Changing an antibody Fv at its interface with a Flavobacteriales DUF4286 protein

The target was a DUF4286 domain-containing protein from Flavobacteriales; the sequence used may be one domain of it. The binder was an antibody Fv, a heavy chain variable domain (H:) paired with a light chain variable domain (L:). Every structure and every outcome described here was computed, not measured in a laboratory. Residues are numbered sequentially along each chain shown, so the antibody numbers do not follow a standard antibody scheme. Binder residues carry a chain prefix, and residues without one belong to the target.

Target sequence: MKYGQIFSYRLEFNSKEEYMEKWVKPYAEPIAKVSGLISKVWMSNHEDLYSSFYLWETKEDLDNFMNSPIVAELAQLPFVKDLNIVSIPVVNEASEITRGI

Starting design: VH: QVQLVQSGAEVKKPGASVKVSCRASGYTSDNFAASWVRQAPGQGLEWMGWIIPVFGRTDYSQKLQGRVTMTTDTSTNTVYMELRTLQSDDTAVYYCARPEVSDGDDLDVDLMDVWGQGTTVTVSS VL: DVVMTQSPLSLPVTLGQPASISCRSSQSLLSLLGKYYLNWFQQGPGQSPRRLIYKASNRASGVPDRFSGSGSGTDFTLKISRVEAEDVGVYYCMQDIKARPTFGGGTKVEIK

Backbone model:
């Protein structure tokens, strides 16, 4: 069963350049290599609101990621505040209609 | 039980460097952050920087940028703080602090739960 | 940097009586999720700091219930309901709403 996952957080950055350097550059390639990740969408207003949507092949893949060194580091970064994660099963039939899967 | 044990006191001359170690025991993994805080005699607490051992990410206070380097040895669950080009006003007690080993549900980790015993560094000519 | 201002600098107290320490920040410590990123630390004579309070009002593990934190926005208070001899030392507030935390200047609590 596919799972959707939403990360919401604050990042203490003063520019889009800092966001790309301190957040995207260190983590995008490691995250792209995580087993069972179908896609990730990065969302930001480049001020005080940041979010990411992850689409996972299975709940097991999601759970393995949550226990990974990557998430362990993210949870401890001092410039990351208000980290909140919601994980929900994908409604396959509806999502196929709108090309979400 | 989580414990942080720091290396012993050091006496240094101006211009030298010091490297203080902080070894953690009682953790189930080696991926916990470390913060360094110093306290000059009779003064308050001054944050120096942090390191996250997983990828070796660091940040340092602006005052110390260029003079401080924090590193890890994950095989021994040890973090190091090196301060270079020592001056007399670097005389202080240097503390490491790390998160408590907690249940896995809190994703907003507090970084200064457990403190080492402190390492006195004296810089004198 | 967020400036943290403590008062008083020195607080003589009587055993068994309440004590109160004030901390003010130069900007709000409130997050979008309603958390106050304010900590209190206690440092006894010759000892390492110990965290007493996190997120403004939560006691750290092993901290007696005579310690309590309160406040909102920029104004925070640490209270000791009944001072004991072991409570002597210097108390520091610290903000961690920013990646680079800052400490208050400290309040020295001593028995008068």

In the starting model, the heavy chain covered the target's E73, Q76, P78 and F79. H:W50 packed on P78 and F79, H:I52 on E73 and Q76, and H:F55 on Y27 and E73, while H:R57 reached K22 and Y27 with hydrogen bonds. From CDR-H3, H:L107 packed on L83 and I85, and H:L111 on Q76 and P78. The light chain held a more charged patch: L:Y37 lay against K81 and D82, the backbone of L:D96 bonded to K81, and L:K98 and L:A99 met E12.

The first candidate combined H:N31->R in CDR-H1 with L:Y37->L in CDR-L1. H:N31 had made a backbone hydrogen bond to Q76, while L:Y37 had packed on K81 and hydrogen-bonded to D82. The candidate was predicted to bind far worse, so the starting design remained the best design so far. The model found no reliable placement for either new side chain. One possible reason is that leucine put a purely nonpolar group beside the charged K81 and D82.

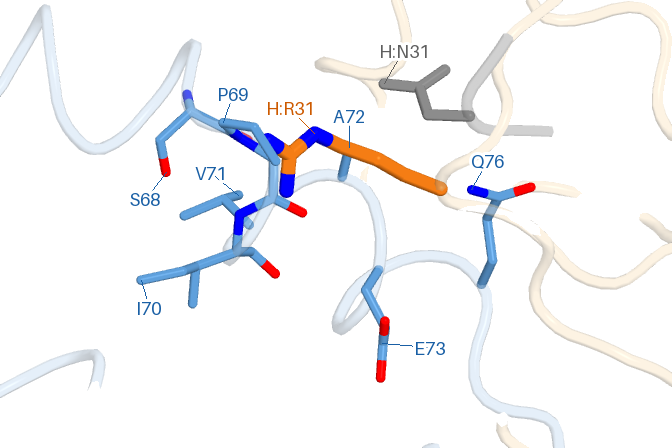
H:N31->R, laid onto the earlier design's pose, near the target's P69, E73 and Q76; the old side chain is gray, the new one orange and the target's residues blue. These views use one predicted model apiece and draw its polar contacts as dashes; the description keeps to bonds found in a majority of the models.

The next candidate changed H:A33->P in CDR-H1 and L:Y37->V. H:A33 had packed on Q76 and made a backbone hydrogen bond to it; L:Y37 had the contacts with K81 and D82 already described. This pair, too, was predicted to bind far worse and was dropped. No trustworthy contacts were modelled for the new residues. Valine, like leucine, is nonpolar and may have suited the charged pair K81 and D82 poorly, but the effect of the proline cannot be separated from it.

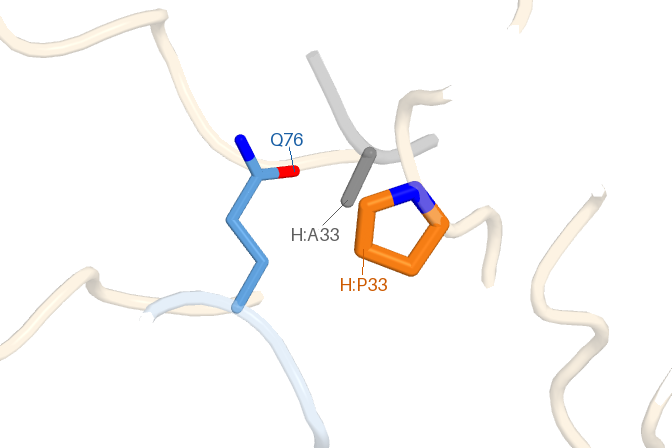
H:A33->P beside the target's Q76.

Two neighbors in CDR-H2 changed in the following candidate, H:V54->Y and H:F55->N, along with L:I97->E in CDR-L3. H:V54 had packed on P69. H:F55 had packed on Y27 and E73, with a backbone hydrogen bond to E73, and L:I97 had only grazed R10, E12 and K81. The result was predicted to bind far worse, and the best design so far stood. The new side chains had no dependable position in the model. Asparagine lacks the aromatic ring that phenylalanine had laid against Y27, which may be part of the cause.

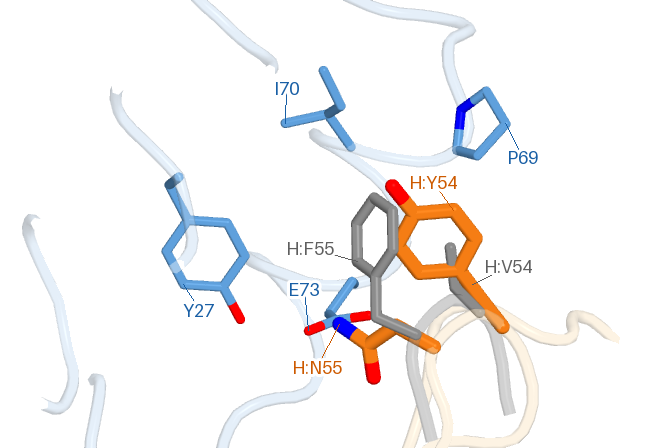
H:V54->Y and H:F55->N, laid onto the earlier design's pose, near the target's Y27, P69 and E73.

Four changes came together next: H:A33->R, H:I52->L, L:Y37->L and L:I97->L. The old H:A33 had touched Q76, H:I52 in CDR-H2 had packed on E73 and Q76, L:Y37 had engaged K81 and D82, and L:I97 had made only slight contact. The candidate was predicted to bind far worse and was not kept. Again the model gave no pose worth reading for these residues. L:Y37->L had already been part of a losing candidate, but nothing here shows which change did the harm.

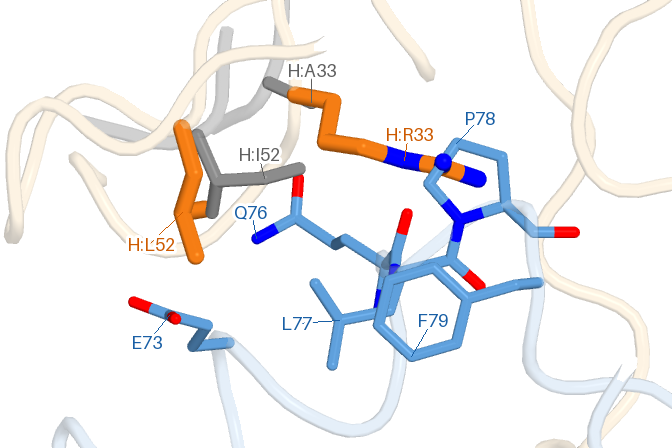
H:A33->R and H:I52->L, laid onto the earlier design's pose, near the target's E73, Q76 and P78.

Another candidate carried H:I52->Q, H:L111->M in CDR-H3 and L:D96->Q in CDR-L3. H:I52 had packed on E73 and Q76, H:L111 on Q76 and P78, and the backbone of L:D96 had bonded to K81. It was predicted to bind far worse, leaving the starting design in place. None of the three new residues was placed with confidence. Glutamine at L:96 removed a negative charge near the positive K81, a plausible cost, though the other two changes may have contributed.

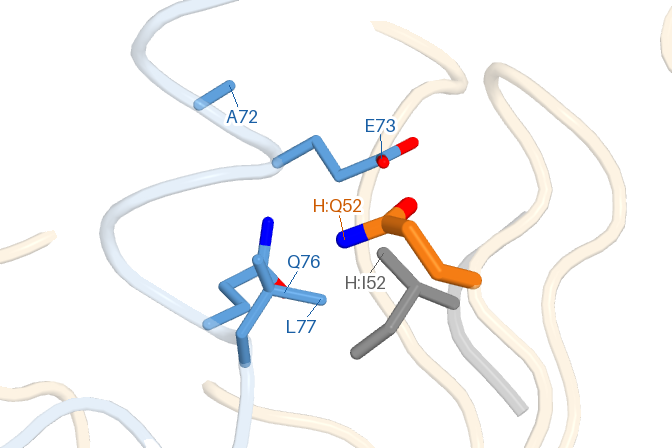
H:I52->Q near the target's E73, Q76 and L77.

A heavy chain candidate followed, with H:A33->Y, H:F55->H and H:R57->F. H:A33 had packed on Q76 and bonded to it through its backbone. H:F55 had packed on Y27 and E73, and H:R57 had hydrogen-bonded to Y27 and to the backbone of K22 while packing on F79. This candidate was predicted to bind better and became the best design so far. H:Y33 now packed on P78, H:H55 packed on P26 and hydrogen-bonded to Y27 and E73, and H:F57 packed on K22 and P26. Nearby, H:F32 gained packing on E73 and Q76, while L:L32 lost its packing on R10. Aromatic side chains often sit well against proline, which may have helped at P26 and P78, but the three changes were never tested apart.

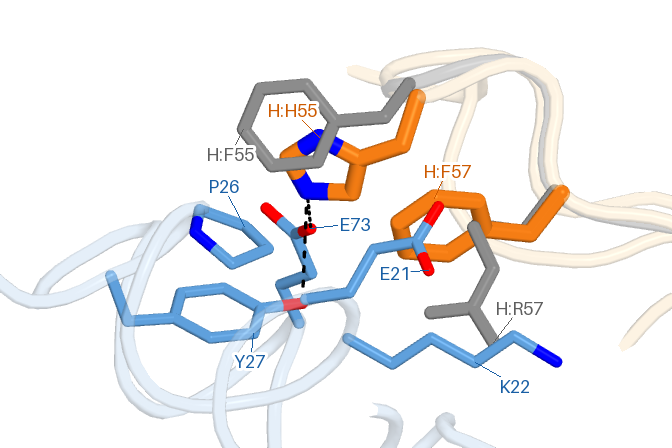
H:F55->H and H:R57->F, with the old binder laid onto the new pose, near the target's K22, P26, Y27 and E73.

Built on that design, the next candidate had H:L107->M, H:L111->M and L:S31->I. H:L107 had packed on L83 and I85, H:L111 on Q76 and P78, and L:S31 in CDR-L1 had hydrogen-bonded to D82. It was predicted to bind far worse and was set aside. The modelled positions of the new residues were too uncertain to interpret. Isoleucine put a nonpolar side chain beside the charged D82, one possible reason among three changes.

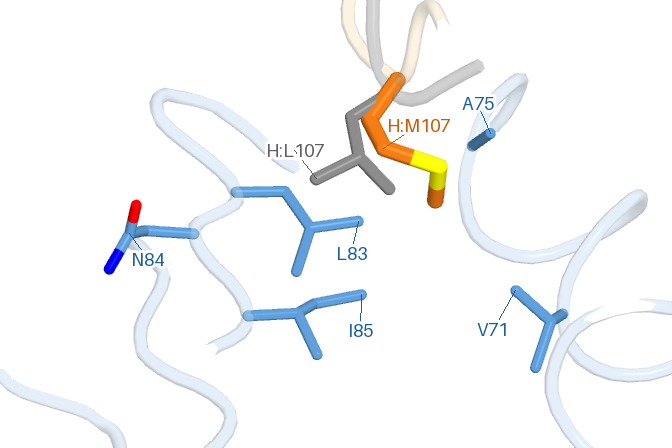
H:L107->M near the target's V71, L83 and I85.

The candidate after it joined H:F57->Y, H:P99->L, L:Y37->F and L:A99->P. H:F57 had packed on K22 and P26, H:P99 in CDR-H3 on Q76, and L:Y37 on K81 and D82, with hydrogen bonds to D82. L:A99 had packed on P78 and F79 and made a backbone hydrogen bond to E12. The set was predicted to bind far worse, so the best design so far did not change. No settled contacts emerged for the four replacements. Phenylalanine at L:37 gave up tyrosine's polar group beside K81 and D82, which may have mattered, but the other changes cannot be cleared.

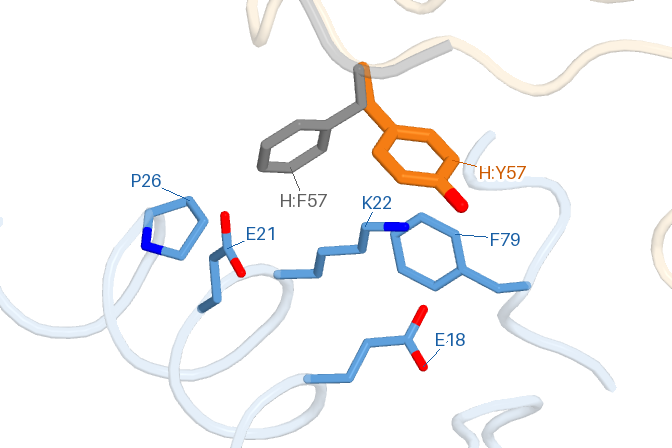
H:F57->Y, laid onto the earlier design's pose, near the target's K22, P26 and F79.

Two heavy chain changes were tried next, H:N31->S and H:V54->D. By this point H:N31 had no steady contact with the target, and H:V54 only grazed E73. The candidate was predicted to bind better and was carried forward. H:S31 touched Q76 lightly, and H:D54 sat near E73, another negative charge. H:F32 gained packing on A72 and a backbone hydrogen bond to Q76, while H:I52 lost its packing on F79 and H:H55 its hydrogen bond to Y27. The contacts do not clearly explain the gain, since a negative residue beside E73 would normally be unfavorable.

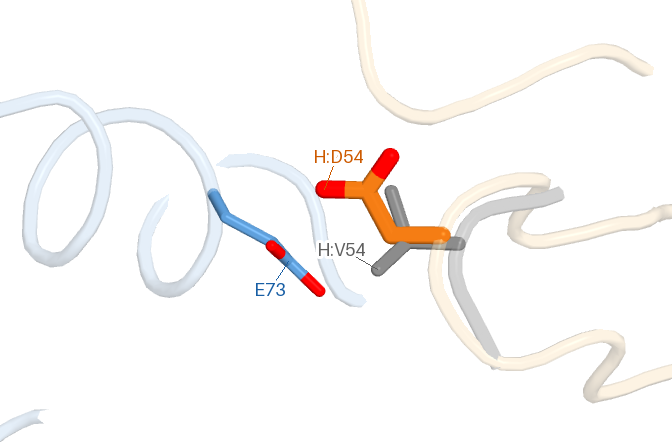
H:V54->D beside the target's E73.

From there, a candidate took H:S31->R, H:F32->Y and L:K35->E. H:S31 had barely met Q76; H:F32 had packed on A72, E73 and Q76, with a backbone hydrogen bond to Q76; and L:K35 in CDR-L1 had lain loosely near D82. The candidate was predicted to bind far worse and was rejected. Yet H:R31 was modelled in a salt bridge with E73 and packed on P69 and E73. H:Y32 kept its packing but not the backbone bond, and L:E35 made no steady contact. H:Y33 gained packing on Q76, L:L32 on D82 and L:L33 on N84. Against this, H:L111 lost its nonpolar packing on P78 and its contact with Q76, and L:S31 lost its hydrogen bond to D82. Those losses may have outweighed the new salt bridge.

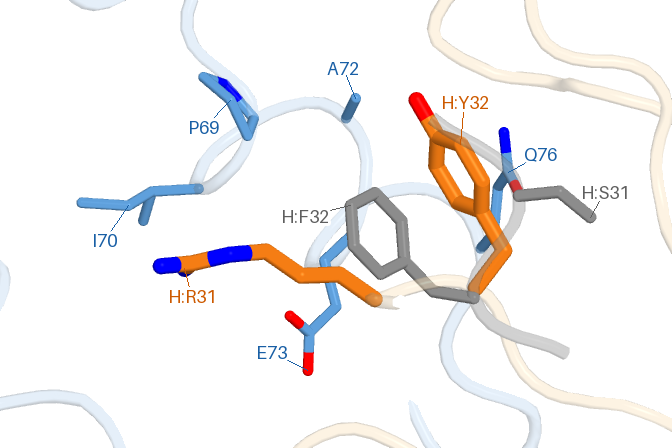
H:S31->R and H:F32->Y near the target's P69, A72, E73 and Q76.

Another candidate changed H:S31->D, L:S31->E, L:Y37->W and L:A99->V. H:S31 had touched Q76 lightly, L:S31 had hydrogen-bonded to D82, L:Y37 had engaged K81 and D82, and L:A99 had packed on P78 and F79 while its backbone bonded to E12. It was predicted to bind far worse and went no further. The model could not place the new residues convincingly. Glutamate at L:31 would have brought a second negative charge close to D82, a likely strain, though not one that was isolated.

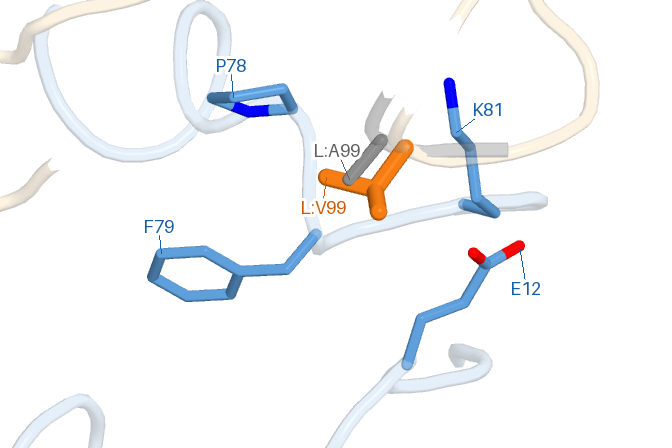
L:A99->V near the target's E12, P78, F79 and K81.

The following candidate held H:I52->T, H:D54->V, L:Y37->K and L:I97->Q. H:I52 had packed on L77 and P78, H:D54 had sat near E73, L:Y37 had packed on K81 and hydrogen-bonded to D82, and the backbone of L:I97 had bonded to R10. It was predicted to bind better and became the best design so far. H:T52 kept the packing on L77 and P78, H:V54 packed on E73, and L:Q97 kept the backbone bond to R10, but L:K37 made no steady contact. Elsewhere, H:Y33 gained a backbone hydrogen bond to Q76, H:P53 packed on Q76 and H:L107 on V71, while H:F32 lost its packing on A72 and E73 and its backbone bond to Q76. Valine, the starting residue at H:54, took a negative charge away from E73, which may have helped; the four changes remain entangled.

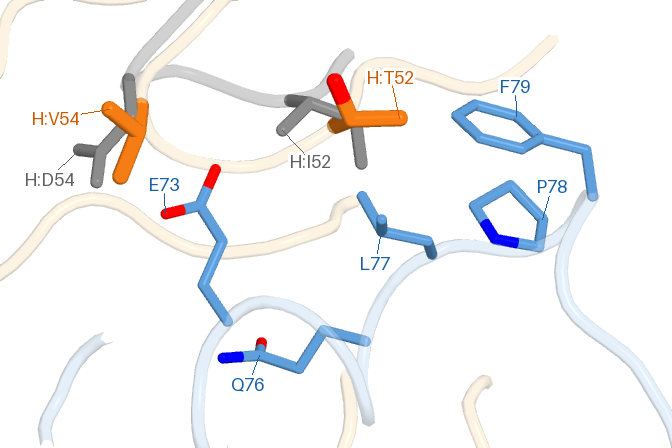
H:I52->T and H:D54->V near the target's E73, L77 and P78.

Next came H:V54->Y, H:F57->I, L:D96->W and L:K98->R. H:V54 had packed on E73, and H:F57 on K22, P26 and F79. The backbone of L:D96 had bonded to K81, and L:K98 had formed a salt bridge with E12 despite lying near the positive R10. The candidate was predicted to bind far worse and was discarded. Its new side chains had no firm modelled position. Tryptophan at L:96, like glutamine before it, removed the negative charge near K81, one possible cause of several.

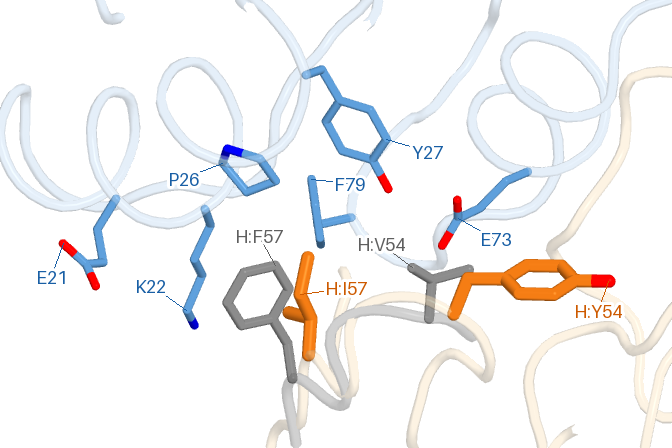
H:V54->Y and H:F57->I near the target's K22, P26, Y27, E73 and F79.

A further candidate brought H:V54->Y, H:H55->N, H:F57->M and L:S31->G. H:V54 had packed on E73, H:H55 had packed on P26 and Y27 with a hydrogen bond to E73, H:F57 had packed on K22, P26 and F79, and L:S31 had only brushed D82. The candidate was predicted to bind far worse, and the previous design was retained. H:Y54 did pack on Y27 and E73, L:K37 formed a salt bridge with D82, L:Q97 hydrogen-bonded to R10 and L:L32 packed on R10. But H:N55 only skimmed P26 and E73, H:M57 no longer reached P26, and L:G31 touched D82 as lightly as before. H:Y33 lost its backbone bond to Q76, and H:P53 and H:L107 lost their packing on Q76 and V71. Asparagine, smaller than histidine and not aromatic, may have left the region around P26 and Y27 less well filled.

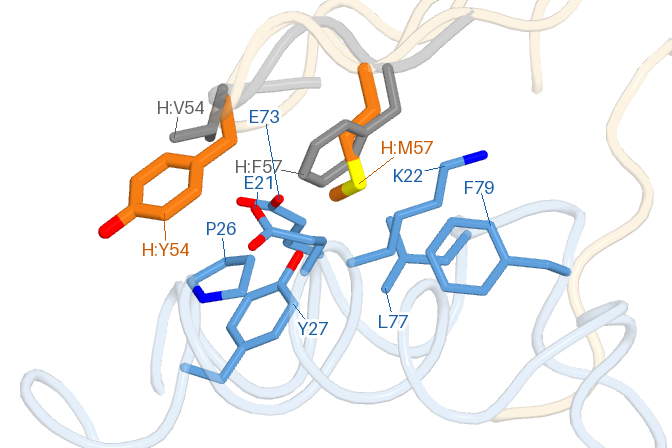
H:V54->Y and H:F57->M near the target's K22, P26, Y27, E73 and F79.

Then H:L111->M was tried with L:D96->I, L:Q97->D and L:A99->G. H:L111 had packed on Q76 and P78, the backbones of L:D96 and L:Q97 had bonded to K81 and R10, and L:A99 had packed on E12 and bonded to it through its backbone. The candidate was predicted to bind far worse and was not adopted. The replacements had no reliable modelled contacts. Isoleucine at L:96 again removed the negative charge near K81, which may have hurt, though the changes cannot be told apart.

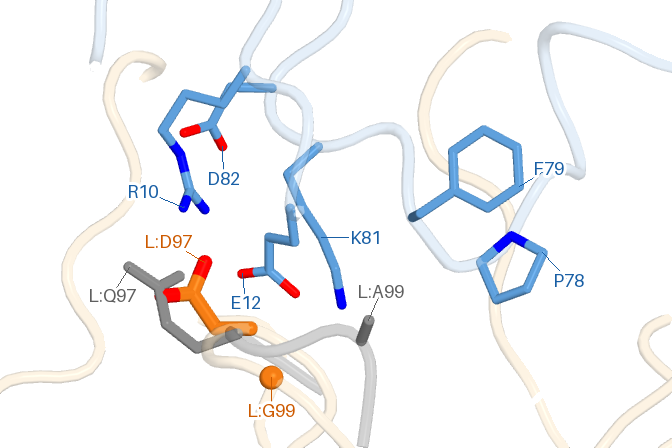
L:Q97->D and L:A99->G near the target's R10, E12, K81 and D82.

The best design overall was the one that introduced H:T52, H:V54, L:K37 and L:Q97, on top of the earlier H:S31, H:Y33, H:H55 and H:F57. It was predicted to bind far better than the starting design.

Final design: VH: QVQLVQSGAEVKKPGASVKVSCRASGYTSDSFYASWVRQAPGQGLEWMGWITPVHGFTDYSQKLQGRVTMTTDTSTNTVYMELRTLQSDDTAVYYCARPEVSDGDDLDVDLMDVWGQGTTVTVSS VL: DVVMTQSPLSLPVTLGQPASISCRSSQSLLSLLGKYKLNWFQQGPGQSPRRLIYKASNRASGVPDRFSGSGSGTDFTLKISRVEAEDVGVYYCMQDQKARPTFGGGTKVEIK

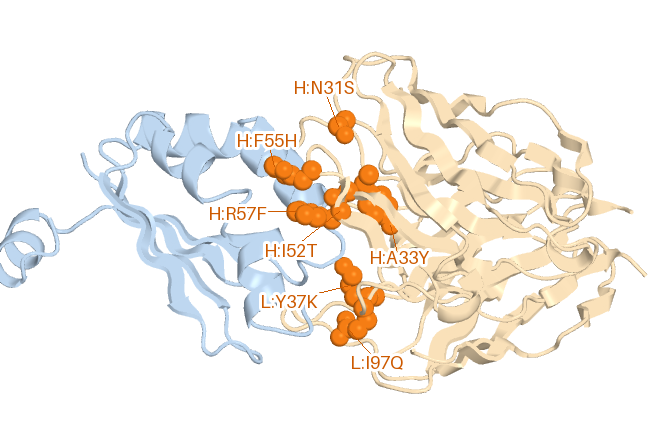
The whole final complex, with the target pale blue, the binder pale orange, and the side chains that differ from the starting design shown as orange spheres.

What this target wants, as far as the predictions go, is a heavy chain that fills the surface around P26, E73, Q76 and P78. They favor aromatic residues at H:33, H:55 and H:57: tyrosine against P78, histidine against P26, Y27 and E73, and phenylalanine against K22, P26 and F79. Asparagine at H:55 appeared only in losing candidates, as did tyrosine, isoleucine and methionine at H:57, so an aromatic ring alone may not be enough there. At H:52, compact threonine was carried forward while leucine and glutamine were not. At H:54, valine is favored and tyrosine is not; aspartate once came with a gain, so the case against negative charge beside E73 is unsettled. Arginine at H:31 did poorly twice, even with a salt bridge to E73. Leucine is favored over methionine at H:107 and H:111, where it packs on nonpolar residues such as L83 and P78. H:W50 and H:P53 also carry contacts, but were never varied.

On the light chain, the predictions favor keeping L:D96 near K81, L:K98 paired with E12, and the small L:A99 against E12. At L:37, leucine, valine, phenylalanine and tryptophan all sat in losing candidates, while lysine was carried forward, so a nonpolar side chain looks unwise near K81 and D82. Glutamine is favored at L:97 over leucine or an acidic residue. Because every candidate combined several changes, these preferences are leads to test one at a time, not settled rules.